Mutation review of a minibinder against Csn2

The starting design is a 94-residue minibinder that lays its strands and a loop against the type II-A CRISPR-associated protein Csn2 from Peptostreptococcus. Every structure and outcome here comes from computational prediction, and none from an assay.

Target sequence: MVNTEWERAIEFEESKISTVVIEDAKYFRYVVKEFINQNNGWEGKFILSDSNKEIDIGKKVMILSDIFDLNSSIKRANSKLIQYLKIISLDYFEETQAIVSKLEMYLDEIVQEVSLPICRSEGIKIEEIFKASDIHVDMGNDIIENIINTVDICTSLLDTKLFVLINIHNILSKEEREYFIKSIVAKKCNVLVFESEIPRYTAIDSGFEKLYIIDNELCEL

Starting design: GIEQMEEVFDALKAFNYEEILAYVAELDKVPGLTVLRNRLKDNVHKVAVADDDGNKVLLSYETEDGVAEVYIFLIDPDQNILRFAPKTVPAPLN

A model of the two together, with the target as the first chain:
Amino acid sequence: MVNTEWERAIEFEESKISTVVIEDAKYFRYVVKEFINQNNGWEGKFILSDSNKEIDIGKKVMILSDIFDLNSSIKRANSKLIQYLKIISLDYFEETQAIVSKLEMYLDEIVQEVSLPICRSEGIKIEEIFKASDIHVDMGNDIIENIINTVDICTSLLDTKLFVLINIHNILSKEEREYFIKSIVAKKCNVLVFESEIPRYTAIDSGFEKLYIIDNELCEL
Amino acid sequence: GIEQMEEVFDALKAFNYEEILAYVAELDKVPGLTVLRNRLKDNVHKVAVADDDGNKVLLSYETEDGVAEVYIFLIDPDQNILRFAPKTVPAPLN
């Protein structure tokens, strides 16, 4: 990944996390906001590529900006999940049609019991039943497991090429960081982390990290 | 080369606070090494020692209450962290 303000390109390897440290607070906010704006479809200074082929940052990058509540980050993935389940249901066409028909007959009987001038719209779609069932990405209380599940779903359903995290170092224990690194390495996914300070690594991190530093004088180290 | 930078890393890892400062000053005189110094905050300092091949030793230290928290990194030309050593050593009071 290239930024036109930087001399050094940010390289991604499937077995490694690329961490960009930006020590100047104003420059950190500027850079992160510029990247978020590009992820929202605006023009900017970041260029993501794979083997000289440009990758659309708006479509192929997932920013996990709130790791305490990933529901907003996965909204597009949950919509794709429902469409994916609809495609699977085509292999069960007769069973699906039988269920929908029974449900429509039941609703007709319920509506007929009411002595009011009411009706229903016909043509229940199976994906509406999937939505009504609250089928969604499995999220729990473990922050690392929630990130891992998000990576799996976004990779499979959205063809996400890069996951971006912001200031995660100071909210993860040593054990949680080790679990995160091992999980990301095993999945062979590309991860970028923006940090406002150099992380306090342990010995296990040394084989799994790329470190890019822009210091408080805006010098690349 | 990388072997020289591994020696720099090992020396910094072994040294106390005052020895670190003196050693960095001596590295400034070594042909083929570039020493960059930076100050993040009043009490936070960085030193990068690079060879001509792009291997680096990055030293970060923060002084507070008579103690220096020291981080030392060995980084290759591709920005991979090859080794690092956190340590705490005595330092002059602020």

Binder loop residues Gln79 and Ile81 form backbone hydrogen bonds with a target strand at Leu211 and Glu209. Nearby, the binder's Tyr71, Phe73 and Phe84 cover the target loop from Ile198 to Thr202. The binder's first strand meets target Asp215 and Asn216, and its second supplies a salt bridge to Glu23. Each trial mutates one binder residue and is compared with the incumbent, the best design so far.

1. Phe84 to Trp enlarges a fifth-strand ring that rests against target Tyr201 and Thr202. The mutation is predicted to be strongly deleterious, and Phe84 stays. The variant cannot be placed reliably on the target, possibly because the site has no room for a double ring.

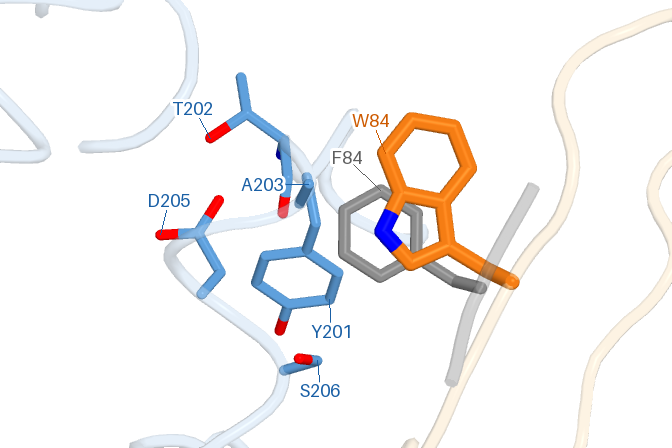
Phe84 to Trp is overlaid on the earlier pose, with the old side chain gray, the new one orange, and target residues including Tyr201 and Thr202 blue. These views use one predicted model apiece and draw its polar contacts as dashes; a bond that most other predictions lack is treated as absent in the text.

2. Ser60 to Gln lengthens a third-strand residue that has no consistent target contact. The variant ranks higher and becomes the incumbent. Gln60 just reaches target Glu23 and Ile198, while binder Lys46 stops packing against both and binder Arg39 loses its backbone hydrogen bond to target Asn216. The longer side chain may fill a gap, though such light contacts are a thin explanation.

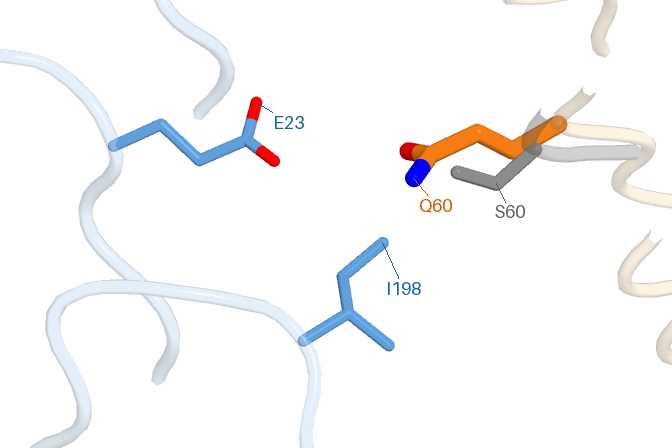
Ser60 to Gln is shown with target Glu23 and Ile198.

3. Lys41 to Ser shortens a first-strand side chain that grazes target Asn216. The predicted effect is positive, and Ser41 is carried forward with Gln60. The serine makes no lasting target contact. Binder Lys56 also loses its hydrogen bond to the backbone of target Leu221, and binder Asn80 its packing against target Lys16. These changes do not explain the gain.

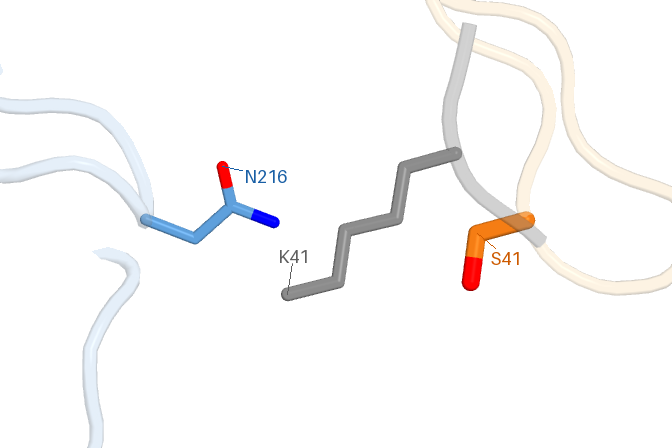
Lys41 to Ser appears beside target Asn216.

4. Ile81 to Met alters a loop residue that lies against target Ser206, Glu209 and Leu211 and pairs with the Glu209 backbone. The mutation is predicted to be neutral, so the incumbent stands. Met81 keeps the Glu209 contacts, shifts its other packing to target Tyr201 and Asp205, and adds a backbone hydrogen bond to Gly207. Losses elsewhere, including binder Tyr71's packing against target Arg200, may offset these additions.

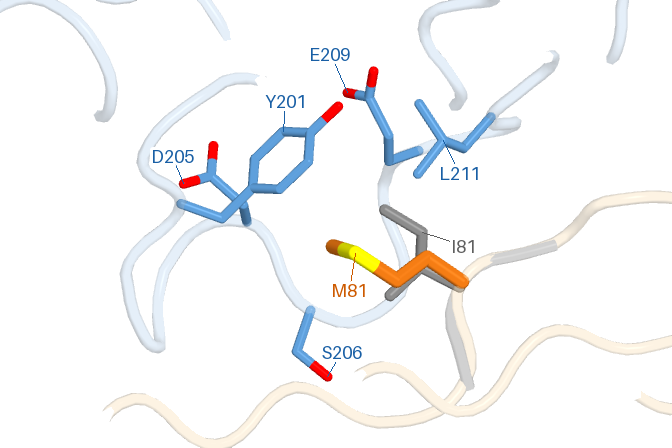
Ile81 to Met is shown among target Tyr201, Asp205, Ser206, Glu209 and Leu211.

5. Lys46 to Leu replaces the second-strand residue that forms a salt bridge with target Glu23. It is predicted to weaken binding greatly and is dropped. Leu46 touches target Leu221 instead, and the binder's first strand trades the salt bridge from Arg39 to target Glu217 for hydrogen bonds to Asp215 and Asn216. A hydrophobic contact probably cannot replace the charge pairing with Glu23.

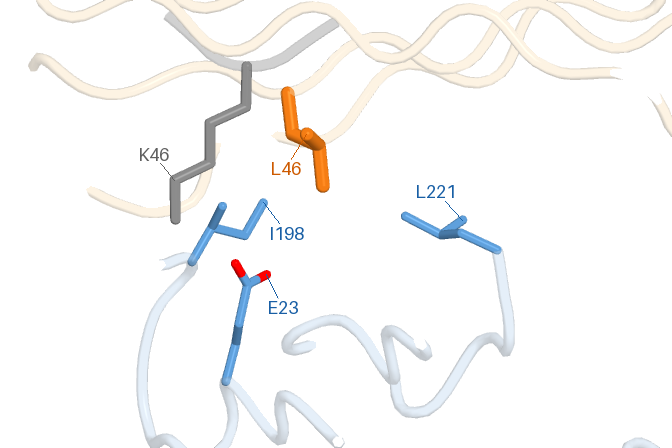
Lys46 to Leu appears with target Glu23, Ile198 and Leu221.

6. Pro86 to Gly removes a fifth-strand ring that brushes target Tyr201. The variant ranks about level with the incumbent and is not adopted. Gly86 has no regular target contact, and binder Ile81 no longer rests against target Ser206. Both lost contacts seem to contribute little.

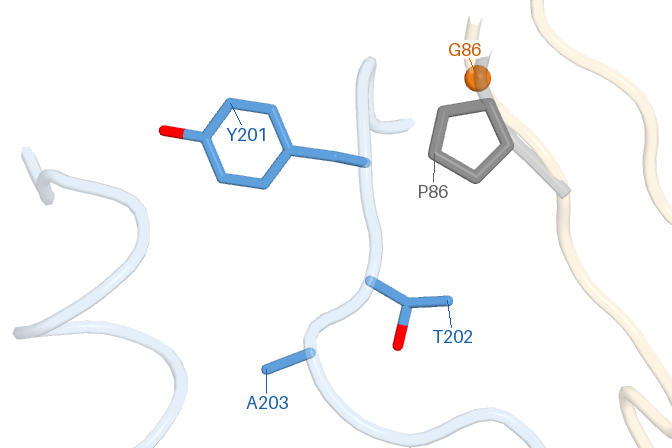
Pro86 to Gly is shown near target Tyr201, Thr202 and Ala203.

7. Lys46 to Phe puts an aromatic ring in place of the amine paired with target Glu23. The variant scores far below the incumbent, which keeps its lysine. No dependable binding pose emerges. Leucine and phenylalanine differ in shape but are both uncharged, which points to the lost salt bridge as the likely shared cause.

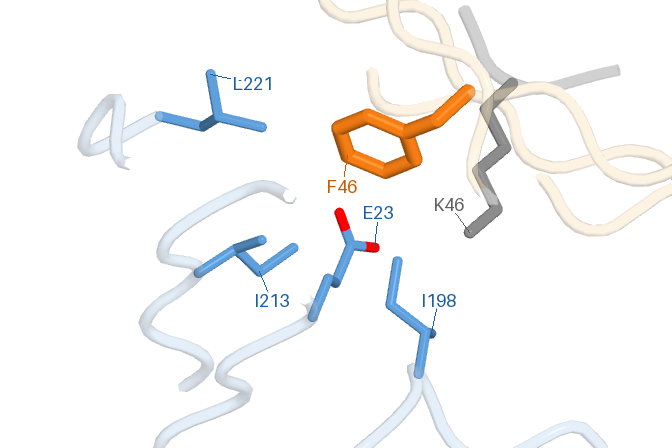
Lys46 to Phe appears with target Glu23, Ile198, Ile213 and Leu221.

8. Ile75 to Tyr changes a fourth-strand residue seated against target Leu211. The predicted effect is strongly negative, and the mutation is set aside. The binder's placement becomes uncertain. A long ring with a polar tip plausibly cannot reproduce the close fit between two aliphatic side chains.

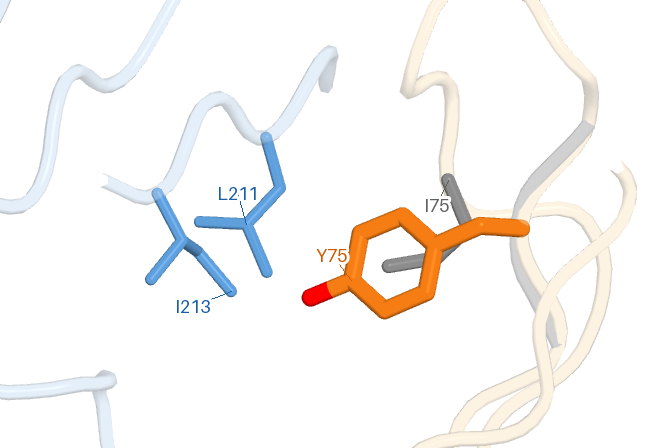
Ile75 to Tyr is overlaid on the earlier pose beside target Leu211 and Ile213.

9. Ile81 to Phe brings a ring to the loop position that touches target Ser206, Glu209 and Leu211. The predicted effect is neutral, and Ile81 remains. Phe81 exchanges target Leu211 for Tyr201 and Asp205 and makes backbone hydrogen bonds with both Gly207 and Glu209. Binder Tyr71 and Phe73 lose packing against target Arg200 and Leu211, respectively. As with methionine, the site seems to accommodate another hydrophobic shape by redistributing contacts.

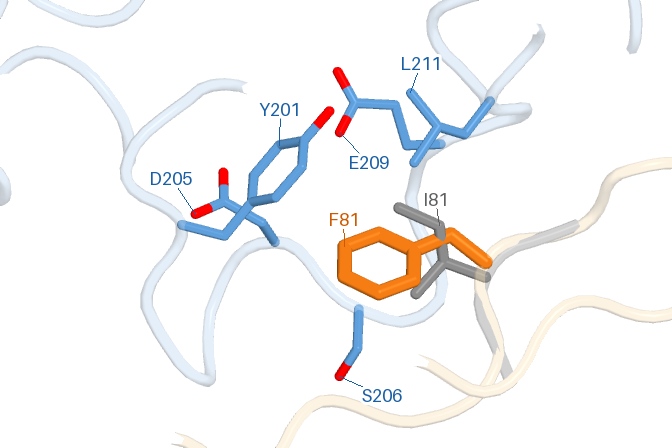
Ile81 to Phe is shown among target Tyr201, Asp205, Ser206, Glu209 and Leu211.

10. Arg37 to Val replaces a first-strand residue that forms a salt bridge with target Glu23 and lies along Asp215. The variant ranks lower and is not kept. Val37 has no stable target contact, and binder Arg39 loses its salt bridge to target Glu217. New hydrogen bonds from binder Asn38 to target Asp215 and Asn216 apparently fail to make up for the lost charge pairing on this acidic surface.

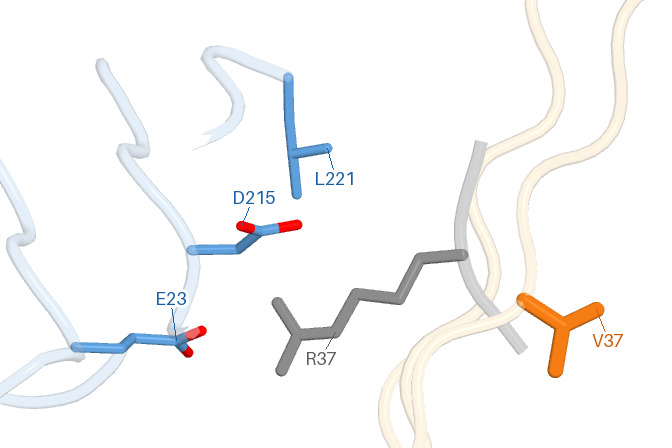
Arg37 to Val appears with target Glu23, Asp215 and Leu221.

11. Tyr61 to Ile changes a third-strand residue with no persistent target contact. The mutation is predicted to be strongly beneficial and joins Ser41 and Gln60 in the incumbent. Ile61 also stays clear of the target, but its neighbours Leu58 and Gln60 now settle against target Ile213 and Ile198, respectively, while binder Glu62 comes near the like-charged target Glu197. The benefit is probably indirect: beta-branched residues suit strands, and isoleucine may help this strand sit closer.

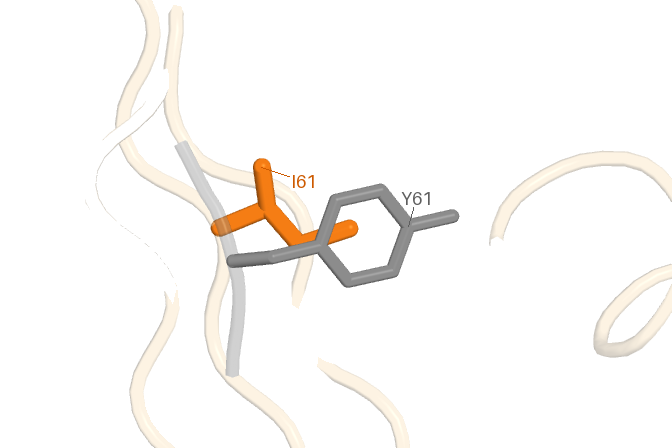
Tyr61 to Ile is shown with no target residue near enough to draw.

12. Pro77 to Asp adds a negative charge at a loop position in slight contact with target Arg8. The variant scores about the same as the incumbent, so Pro77 stays. Asp77 likewise only skims Arg8. No salt bridge forms, which may be why the opposite charge adds nothing.

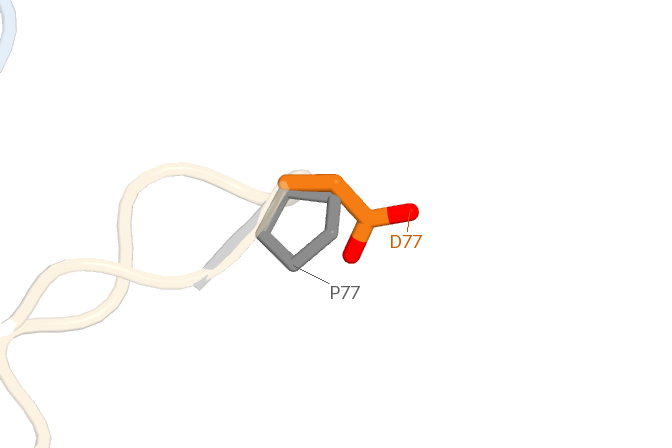
Pro77 to Asp appears without target residues, none being close enough to draw.

13. Gln79 to Gly removes a loop side chain that lies against target Arg8 and Tyr212 and hydrogen-bonds to the Leu211 backbone. The variant ranks far lower and is discarded. Gly79 retains only the backbone pairing with Leu211. Binder Pro77 and Asp78 gain backbone hydrogen bonds to the target, but binder Gln60 and Phe73 lose packing against target Ile198 and Pro199, respectively. The missing side chain and glycine's flexibility probably both loosen the loop's hold.

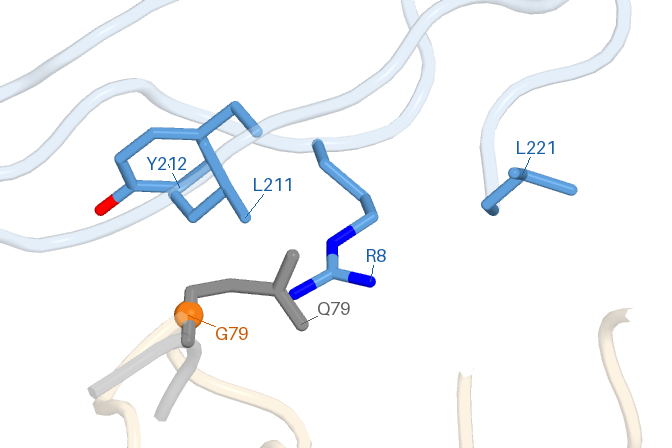
Gln79 to Gly is shown with target Arg8, Leu211, Tyr212 and Leu221.

14. Phe73 to Asn puts a small amide in place of the fourth-strand ring covering target Ile198, Pro199 and Leu211. The mutation is predicted to weaken binding, and Phe73 is retained. Asn73 makes only glancing contact with target Ile198 and Thr202, and binder Gln60 loses its packing against Ile198. Asparagine is likely too short and polar for this hydrophobic patch.

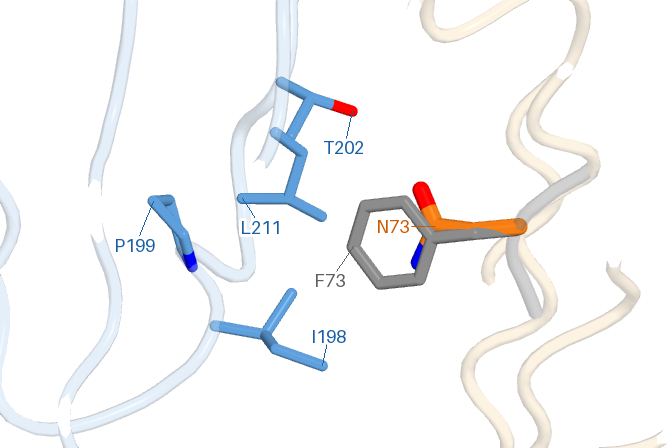
Phe73 to Asn appears among target Ile198, Pro199, Thr202 and Leu211.

15. Ile75 to Ser makes the side chain facing target Leu211 small and polar. The variant scores far below the incumbent and is not carried forward. Its position on the target is too uncertain to assign contacts. Together with the tyrosine result, this suggests a need for a medium-sized, nonpolar side chain.

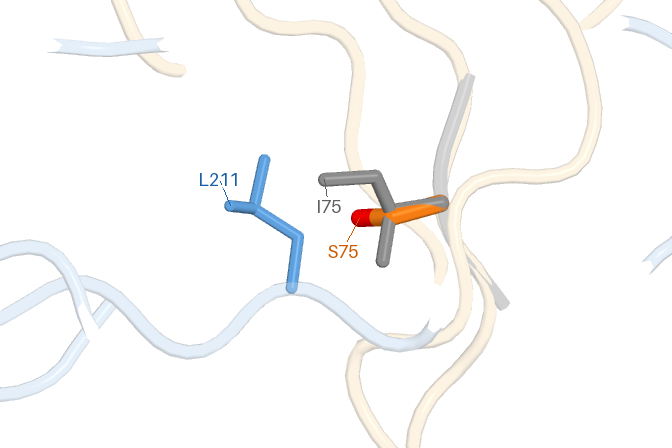
Ile75 to Ser is overlaid on the earlier pose beside target Leu211.

The best design overall combines Lys41 to Ser, Ser60 to Gln and Tyr61 to Ile. It ranks far higher than the start, and its interface is predicted with confidence.

Final design: GIEQMEEVFDALKAFNYEEILAYVAELDKVPGLTVLRNRLSDNVHKVAVADDDGNKVLLQIETEDGVAEVYIFLIDPDQNILRFAPKTVPAPLN

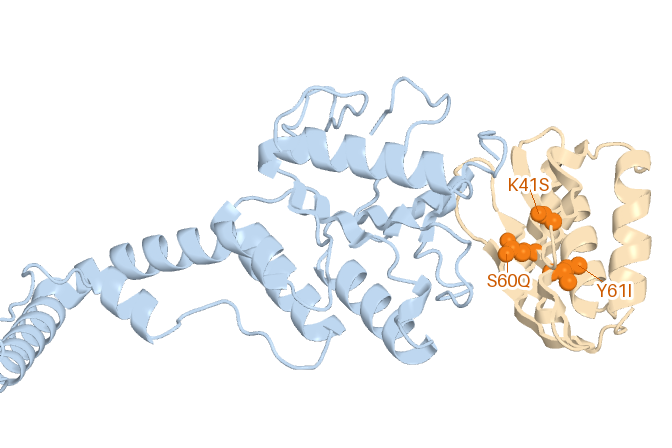
The final complex shows the target in pale blue, the binder in pale orange, and side chains that differ from the start as orange spheres.

The predictions favor a binder that covers the target's hydrophobic patch closely: Ile75 against target Leu211, Phe73 across Ile198, Pro199 and Leu211, and Phe84 along Arg200 to Thr202. They also favor positive charge at binder positions 37 and 46, facing target Glu23, and a loop paired with the target strand, with binder Gln79 contributing its side chain as well. Serine at binder position 41, glutamine at 60 and isoleucine at 61 are preferred to the starting residues, although only Gln60 holds a direct contact. Binder position 81 tolerates isoleucine, methionine or phenylalanine, and the replacements tried at 77 and 86 make little difference. The predictions argue against hydrophobic replacements for the partners of Glu23, tryptophan at 84, glycine at 79, a small polar residue at 73, and either tyrosine or serine at 75.